Interface mutations in a nanobody designed against acetoacetate decarboxylase

The starting design is a nanobody (VHH) that sits on acetoacetate decarboxylase from Micromonosporaceae mainly through its CDR1 and CDR3 loops. All structures here are computed models, so every effect on binding is a prediction, not a measurement.

Target sequence: MPVLDPPELTATGSPLPSVRALVEERIIFNYRLPADHLERLLPVAWLTPQLVNGDAVASVCVLRLSKVTAGPVPSLFGVRSVSAARRYGVLDQRSGGRPAVFVTERTTNSALGSLFTGAGFSAQHEHLSATISRDDESFVVALGNDHFNGRAVPAQRWSSSLFPTPGDFSAFLAGGIRSYGTSRYEGQLTVLDLRKEDNGYEPLAAREVRGSLVQPWLDAGAVLDSVARTTNATYRWTYHGLTRRP

Starting design: QVQLVESGGGLVQAGGSLRLSCAASGRTFSRYRMGWYRQAPGKQRELVAAITRNGNTIYGDFVKGRFTISRGNAKNTVYLQMNSLSVEDTAVYYCAAVPEDVFLDYLRRESRYLYWGQGTQVTVSS

Computed backbone of the complex, before any changes:
């Protein structure tokens, strides 16, 4: 994979070591979102919606992590945590329209992980209860009391209006290495690269999905498109610092 | 769909006070950034105040400390306390909302707001 160009950062950018983790499980809930809705929400003119079949893509991504490794901060190892993010597919016009991700709402159930990711990523995180579990044949995701609740079961066939095949979905995810996220500093976005070594995704069929995390999407006419699961992946995050709107 | 209903407008003497309220439909109000705009006859709509989901605020330059925006997330309501009113404050006041809490200064751009109330008239007499 080619190395991405260094991002444009503010003078307050901070070099930090990469963080690696075993992703024991990741469940992604994808929504079709009206393109003009995302256009109005994007924080800067140089981010535009990444359209798939005319729709923007919005997702809730929930991960169970273990074996977290960072350069000088090994205290994260041995703690299993569940983390979640609300993500949007975007194009980075400062990088020639390259696919990227816009991230709002980061949550985790690990107080130590929250402190390290907050300090290291300058991102805003909520520390909430968060679980991924099994209930008979169902996969059950719960974030907080009413932030997000999702139930899904294994599906026999891949079914998605956004992604005709699992390969199309995997290609969409693989293109989104660079992410821009909300930060604790007004007017500035975090810049983070996520490189993934996934084993592919299996389809799930939604049974019940709700929560305040997705309600603004539903209010705007978004539709749940697909749910997918992967296991035993290796992810690496590299934080570059902060960037600001032009 | 999010519906916004303003109340609390009316006639008030110069130097007086009013408190405007904006009730949102019973959805997840805490997921929205909220703003107050006003429009006097023949004028463009202008920002009065805005507030993020976490309580950070901005104000239009003309406010000069006279107005205070606040929100009651449990009541799905945003408030505008207006003190030391003058004739120049006469306008229709609109409540507006957008989901997502990104940059505070984006709340100055009315084109970012997706949902608007019908407005409430405030008239300040001398």
């Amino acid at each position: 994979m080619p190395v991405l160009d260094p991002p444009e950062l503010t003078a307050t950018g901070s070099p930090l070591p990469s963080v690696r983790a075993l992703v024991e499980e990741r469940i992604i809930f994808n929504y079709r979102l009206p393109a003009d809705h995302l256009e109005r929400l994007l924080p800067v003119a140089w981010l535009t919606p990444q359209l798939v079949n005319g729709d923007a893509v919005a997702s809730v991504c929930v991960l169970r992590l273990s074996k977290v490794t960072a350069g000088p901060v090994p205290s994260l190892f041995g703690v299993r945590s569940v983390s979640a993010a609300r993500r949007y597919g975007v194009l980075d016009q400062r990088s020639g329209g390259r696919p990227a991700v816009f991230v709002t709402e980061r949550t985790t159930n690990s107080a130590l992980g929250s402190l390290f990711t907050g300090a290291g990523f300058s991102a805003q995180h909520e520390h909430l209860s968060a679980t991924i579990s099994r209930d008979d044949e169902s996969f059950v995701v719960a974030l907080g009391n009413d932030h997000f609740n999702g139930r899904a079961v294994p599906a026999q066939r891949w079914s998605s209006s956004l992604f005709p095949t699992p390969g199309d979905f995997s290609a969409f995810l693989a293109g989104g290495i660079r992410s821009y996220g909300t930060s604790r500093y007004e007017g500035q976005l975090t810049v983070l690269d996520l490189r993934k070594e996934d084993n592919g995704y299996e389809p799930l069929a939604a049974r019940e999905v709700r929560g305040s995390l997705v309600q603004p999407w539903l209010d705007a006419g978004a539709v749940l498109d697909s749910v997918a699961r992967t296991t035993n992946a290796t992810y690496r995050w590299t934080y570059h610092g902060l960037t600001r709107r032009p | 769909q999010v519906q916004l209903v303003e109340s609390g407008g009316g006639l008030v003497q110069a130097g007086g006070s009013l408190r405007l309220s904006c009730a949102a439909s019973g959805r997840t109000f805490s997921r929205y950034r909220m703003g107050w705009y006003r429009q006097a006859p023949g004028k463009q709509r202008e920002l009065v105040a805005a507030i993020t989901r976490n309580g950070n605020t901005i104000y239009g330059d003309f406010v000069k400390g006279r107005f205070t925006i606040s929100r009651g997330n449990a009541k799905n309501t945003v408030y505008l306390q207006m003190n030391s009113l003058s004739v120049e404050d006469t306008a229709v006041y609109y409540c507006a909302a957008v989901p997502e809490d990104v940059f505070l200064d984006y709340l100055r751009r009315e084109s970012r707001y997706l949902y608007w109330g019908q407005g409430t008239q405030v008239t300040v007499s001398s």

Numbering is sequential along each chain and follows no antibody scheme. CDR1 lies against target residues Ser212 to Asp219, where a loop runs into a helix. CDR3 stretches from target Arg40, Leu41 and Pro43 to the strand residues Arg86 and Tyr88 and the loop around Glu186. Each step mutates the working design, meaning the best design so far.

Step 1. The mutation p.Arg31Leu replaces a CDR1 arginine that forms a salt bridge with target Glu105, hydrogen-bonds to the Ser212 backbone and rests against Ser212, Leu213 and Pro216, close to the like-charged Arg86. It is computed to be about neutral and is not kept. Leu31 loses the polar bonds but still touches Ser212 and Pro216. Nonpolar contact, perhaps with relief from repulsion by Arg86, may make up for the loss.

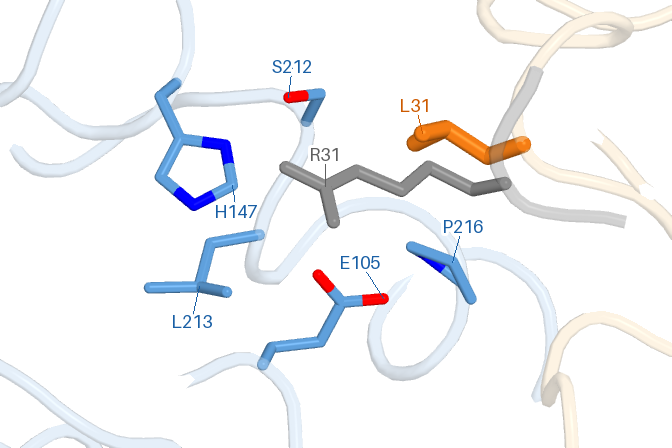
The site of p.Arg31Leu, with the old side chain in gray, the new one in orange, and target residues including Glu105, Ser212 and Pro216 in blue. Only one of the repeated predictions is pictured each time, with dashes for its possible hydrogen bonds; only those that persist from model to model count as bonds in the text.

Step 2. With p.Arg31Asn, a short amide replaces the same arginine, which spans target Glu105 and Pro216. The change is expected to hurt greatly and is discarded. The nanobody can no longer be placed reliably, so its new contacts are unknown. Since the similarly sized leucine is tolerated, the likely problem is asparagine's polarity beside target Leu213 and Pro216.

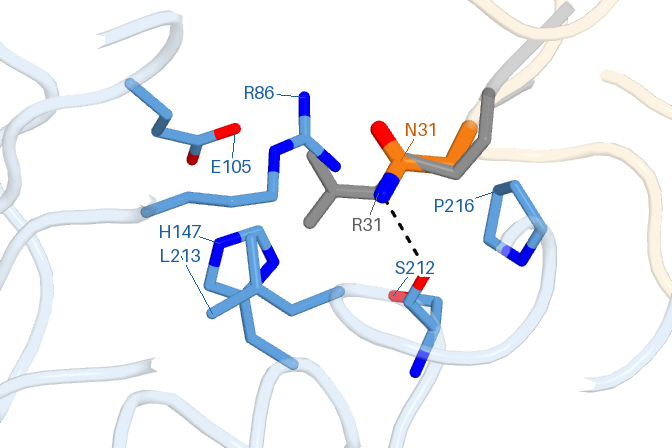
The mutation p.Arg31Asn among target Arg86, Glu105, Leu213 and Pro216.

Step 3. In CDR3, p.Phe103Gln removes a ring that lies against target Pro43, Gly187, Gln188, Leu189 and Arg245. Predicted binding is essentially unchanged, and the working design retains phenylalanine. Gln103 only grazes those residues, along with Thr182 and Glu186. The contacts do not explain why the looser fit costs so little.

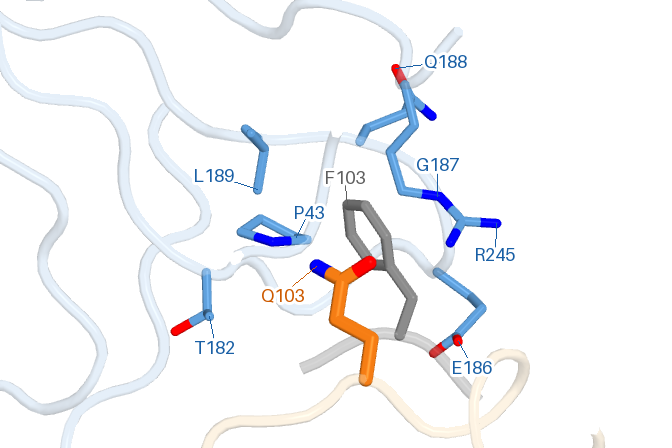
The mutation p.Phe103Gln with target Pro43, Glu186 to Leu189, and Arg245.

Step 4. The mutation p.Arg31Ser puts a small hydroxyl side chain in place of the arginine that pairs with target Glu105 and covers Ser212, Leu213 and Pro216. It is computed to be strongly unfavorable and is dropped. No dependable binding geometry emerges. Like asparagine, serine probably offers too little hydrocarbon for a patch that leucine or the stem of arginine can cover.

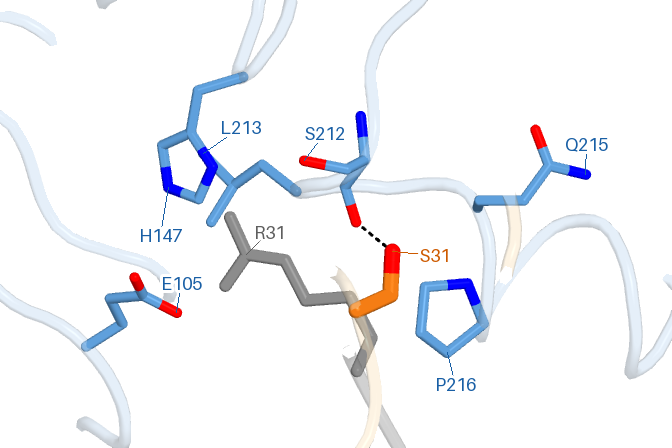
The mutation p.Arg31Ser beside target Glu105, Ser212, Leu213 and Pro216.

Step 5. The pair p.Arg31Leu + p.Arg112Tyr alters the partner of target Glu105 and a CDR3 arginine that hydrogen-bonds to the backbone of target Arg40 and Leu42. Together they are expected to hurt severely, and neither is kept. The model leaves the nanobody's position uncertain. Because Leu31 alone is neutral, suspicion falls on Tyr112 or on the combination. Arginine can donate hydrogen bonds to several carbonyls at the end of a helix, which tyrosine cannot do.

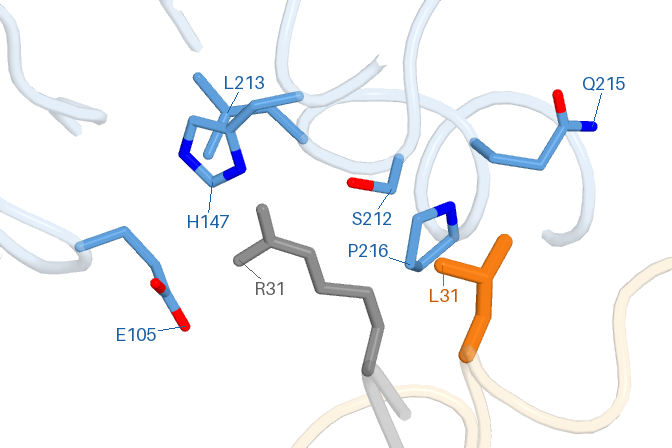
The p.Arg31Leu member of the pair, with target Glu105, Ser212, Gln215 and Pro216.

Step 6. In p.Arg112Tyr + p.Leu114Tyr, tyrosines replace both the arginine bonded to the target backbone and a leucine that leans on target Arg40. The result is computed to be highly unfavorable and is set aside. There is no trustworthy pose to inspect. The recurrence of Tyr112 fits a role for the arginine's hydrogen bonds, although crowding by Tyr114 could also contribute.

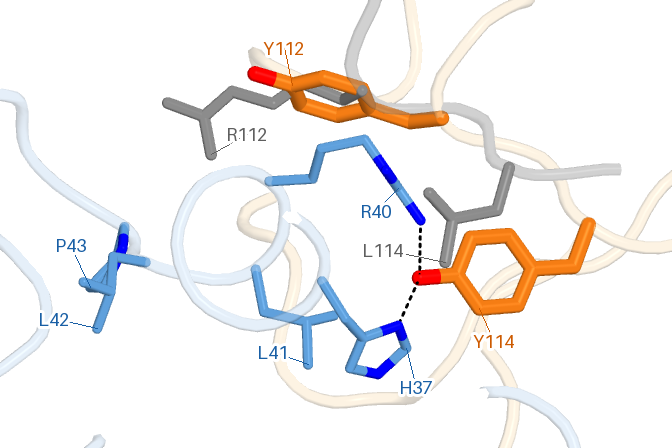
The mutations p.Arg112Tyr + p.Leu114Tyr near target His37 and Arg40 to Pro43.

Step 7. The pair p.Thr28Asn + p.Glu100Ile changes both loops. Binder Thr28 touches target Ser212 and Gln215, while binder Glu100 contacts target Leu41, forms a salt bridge with Arg86 and hydrogen-bonds to Tyr88. The pair is expected to hurt and is not adopted. New contacts cannot be assigned with confidence. Isoleucine cannot supply glutamate's polar bonds, a plausible cost, but its effect is not separable from that of Asn28.

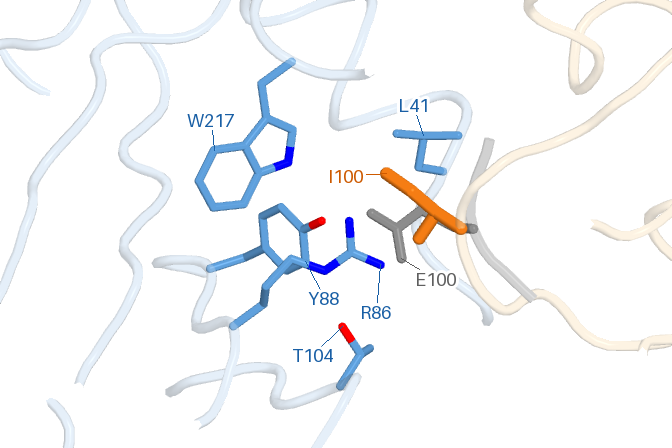
The mutation p.Glu100Ile with target Leu41, Arg86 and Tyr88.

Step 8. Near the start of CDR3, p.Pro99Gln replaces a proline nestled against target Leu41 and Pro216. This is computed to be very unfavorable, so the working design is unchanged. The complex has no well-defined arrangement. A long polar side chain may fit poorly between these nonpolar residues.

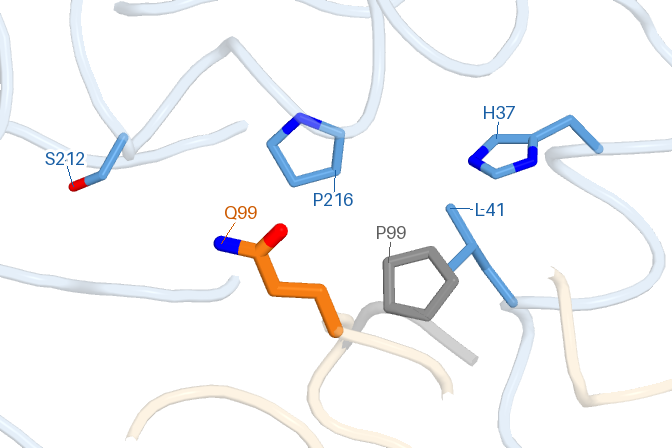
The mutation p.Pro99Gln with target His37, Leu41, Ser212 and Pro216.

Step 9. The pair p.Arg31Leu + p.Phe103Leu substitutes leucine for the arginine at target Glu105 and for the ring against target Pro43 and Gly187 to Leu189. It is expected to hurt substantially and is rejected. No reliable placement is found. Given step 1, Leu103 or its combination with Leu31 is the likely cause. Loss of the ring is not a sufficient explanation, because glutamine is tolerated there; leucine's branched shape may matter.

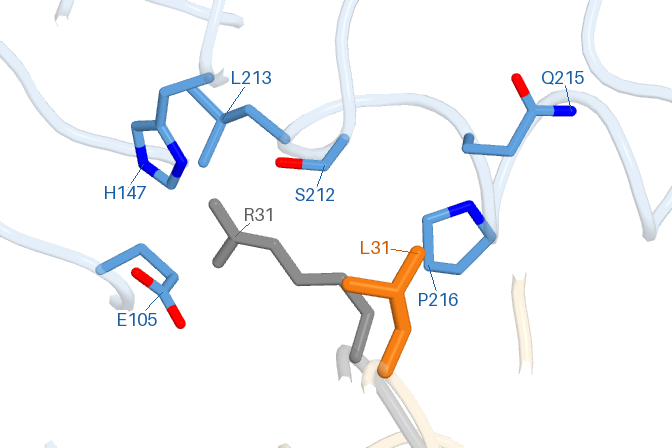
The p.Arg31Leu site with target Glu105, His147, Ser212 and Pro216.

Step 10. With p.Arg31Met + p.Asp105Trp, uncharged residues replace the salt-bridge partners of target Glu105 and Arg245, respectively. The combination is computed to be strongly unfavorable and goes no further. Its contacts are too uncertain to read. Methionine might be expected to behave like leucine at position 31, which would point to the bulky Trp105, but neither mutation is tested alone.

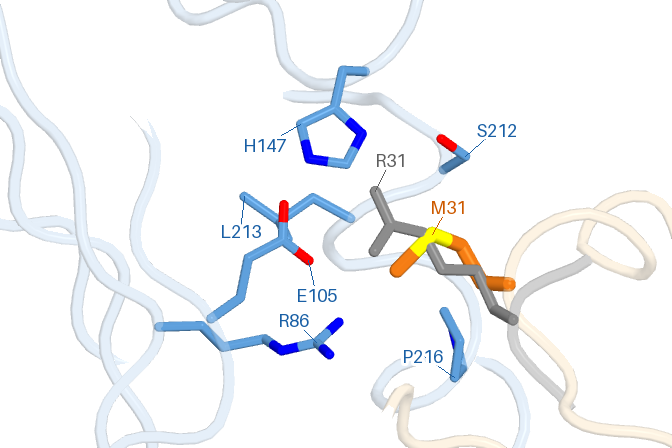
The mutation p.Arg31Met among target Arg86, Glu105, Leu213 and Pro216.

Step 11. The pair p.Asp101Tyr + p.Phe103Leu changes an aspartate with no persistent target contact and the phenylalanine lying on target Pro43 and Leu189. It is expected to hurt greatly, and both original residues stay. The model settles on no clear binding mode. Leu103 is shared with step 9 and may contribute, though Tyr101 could also disturb the shape of CDR3.

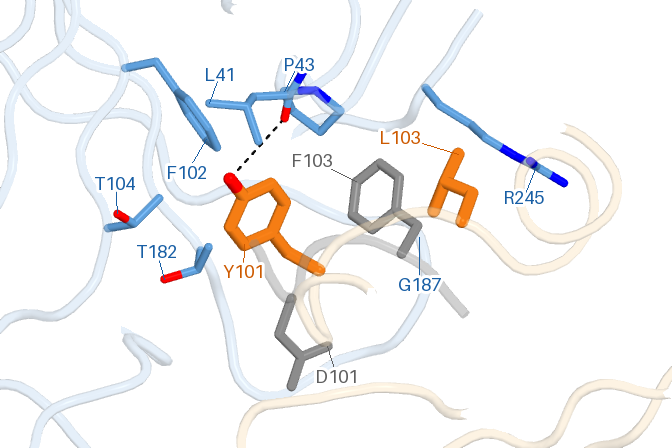
The mutations p.Asp101Tyr + p.Phe103Leu with target Leu41, Pro43, Phe102, Gly187 and Arg245.

Step 12. The mutation p.Ser111Trp enlarges a CDR3 residue that only brushes target Arg40. It is expected to make little difference and is not carried forward. Trp111 lies against Arg40 and hydrogen-bonds to it through the binder backbone. Added contact with a flexible arginine may simply be worth little.

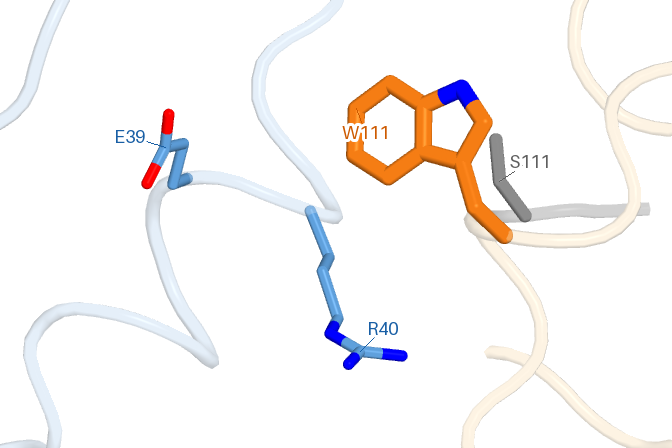
The mutation p.Ser111Trp next to target Glu39 and Arg40.

Step 13. In CDR1, p.Thr28Phe places an aromatic ring where threonine touches target Ser212 and Gln215. It is computed to be favorable and enters the working design. Phe28 keeps those contacts and also reaches target Asp146 and Gly211. The broad ring probably covers more of this surface, apparently enough to outweigh a new approach of binder Arg27 to the like-charged target Arg210.

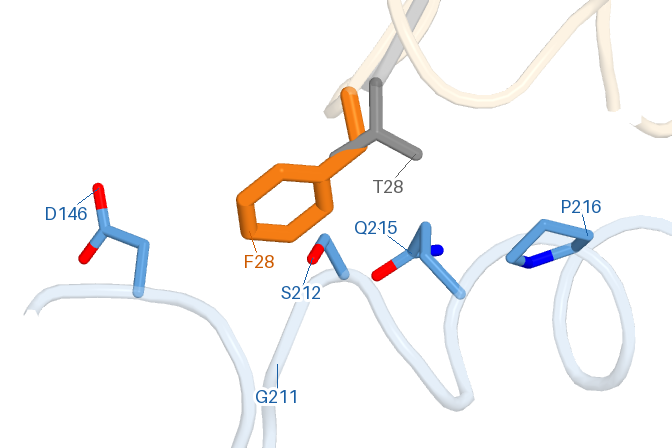
The mutation p.Thr28Phe with target Asp146, Gly211, Ser212 and Gln215.

Step 14. The pair p.Pro99Ser + p.Phe103Trp is made in the Phe28 design, where Pro99 touches target Pro216 and Phe103 touches target Pro43, Glu186, Gly187 and Leu189. It is expected to help, and both mutations are kept. Ser99 still meets Pro216, while Trp103 preserves the ring's contacts, adds Gln188 and hydrogen-bonds to the Tyr185 backbone. Binder Glu100 regains contact with target Leu41 and takes back the bonds to Arg86 and Tyr88, which binder Asp101 holds in the Phe28 design. Serine may fit where the longer glutamine does not, and tryptophan offers a hydrogen-bond donor that phenylalanine lacks, but neither can be credited alone.

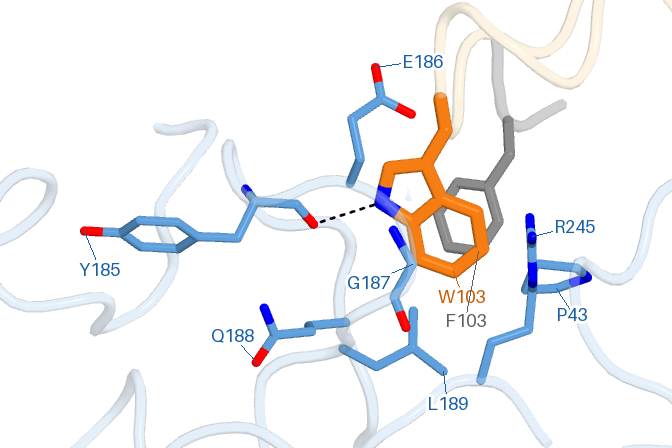
The mutation p.Phe103Trp with target Pro43 and Tyr185 to Leu189.

The best design overall carries p.Thr28Phe + p.Pro99Ser + p.Phe103Trp. It is computed to be far more favorable than the starting design, and its interface is predicted with moderate confidence.

Final design: QVQLVESGGGLVQAGGSLRLSCAASGRFFSRYRMGWYRQAPGKQRELVAAITRNGNTIYGDFVKGRFTISRGNAKNTVYLQMNSLSVEDTAVYYCAAVSEDVWLDYLRRESRYLYWGQGTQVTVSS

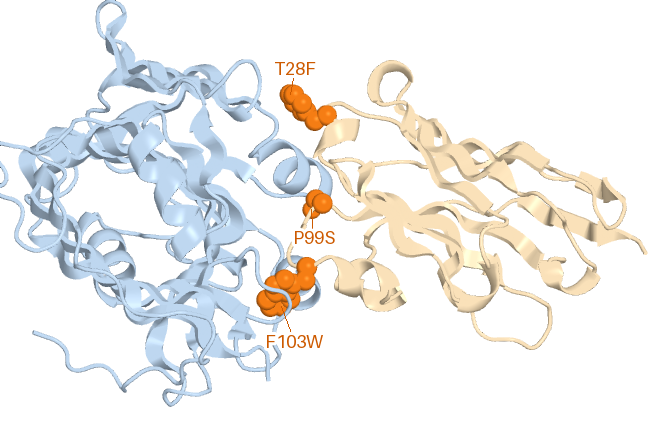
The whole final complex, with the target in pale blue, the binder in pale orange and the mutated side chains as orange spheres.

For this target, the predictions favor a CDR1 that covers the surface from Gly211 to Pro216, with an aromatic ring at binder position 28 and a side chain with ample hydrocarbon, arginine or leucine, at 31. In CDR3 they favor a compact residue at 99 together with tryptophan at 103, set between target Pro43 and the Tyr185 loop. On the weaker evidence of paired mutations, they also favor keeping glutamate at 100 for target Arg86 and Tyr88, arginine at 112 for the backbone of target Arg40 to Leu42, and leucine at 114 against the same helix. They argue against short polar residues at 31 and glutamine at 99 and, less certainly, against leucine at 103 and tyrosine at 112.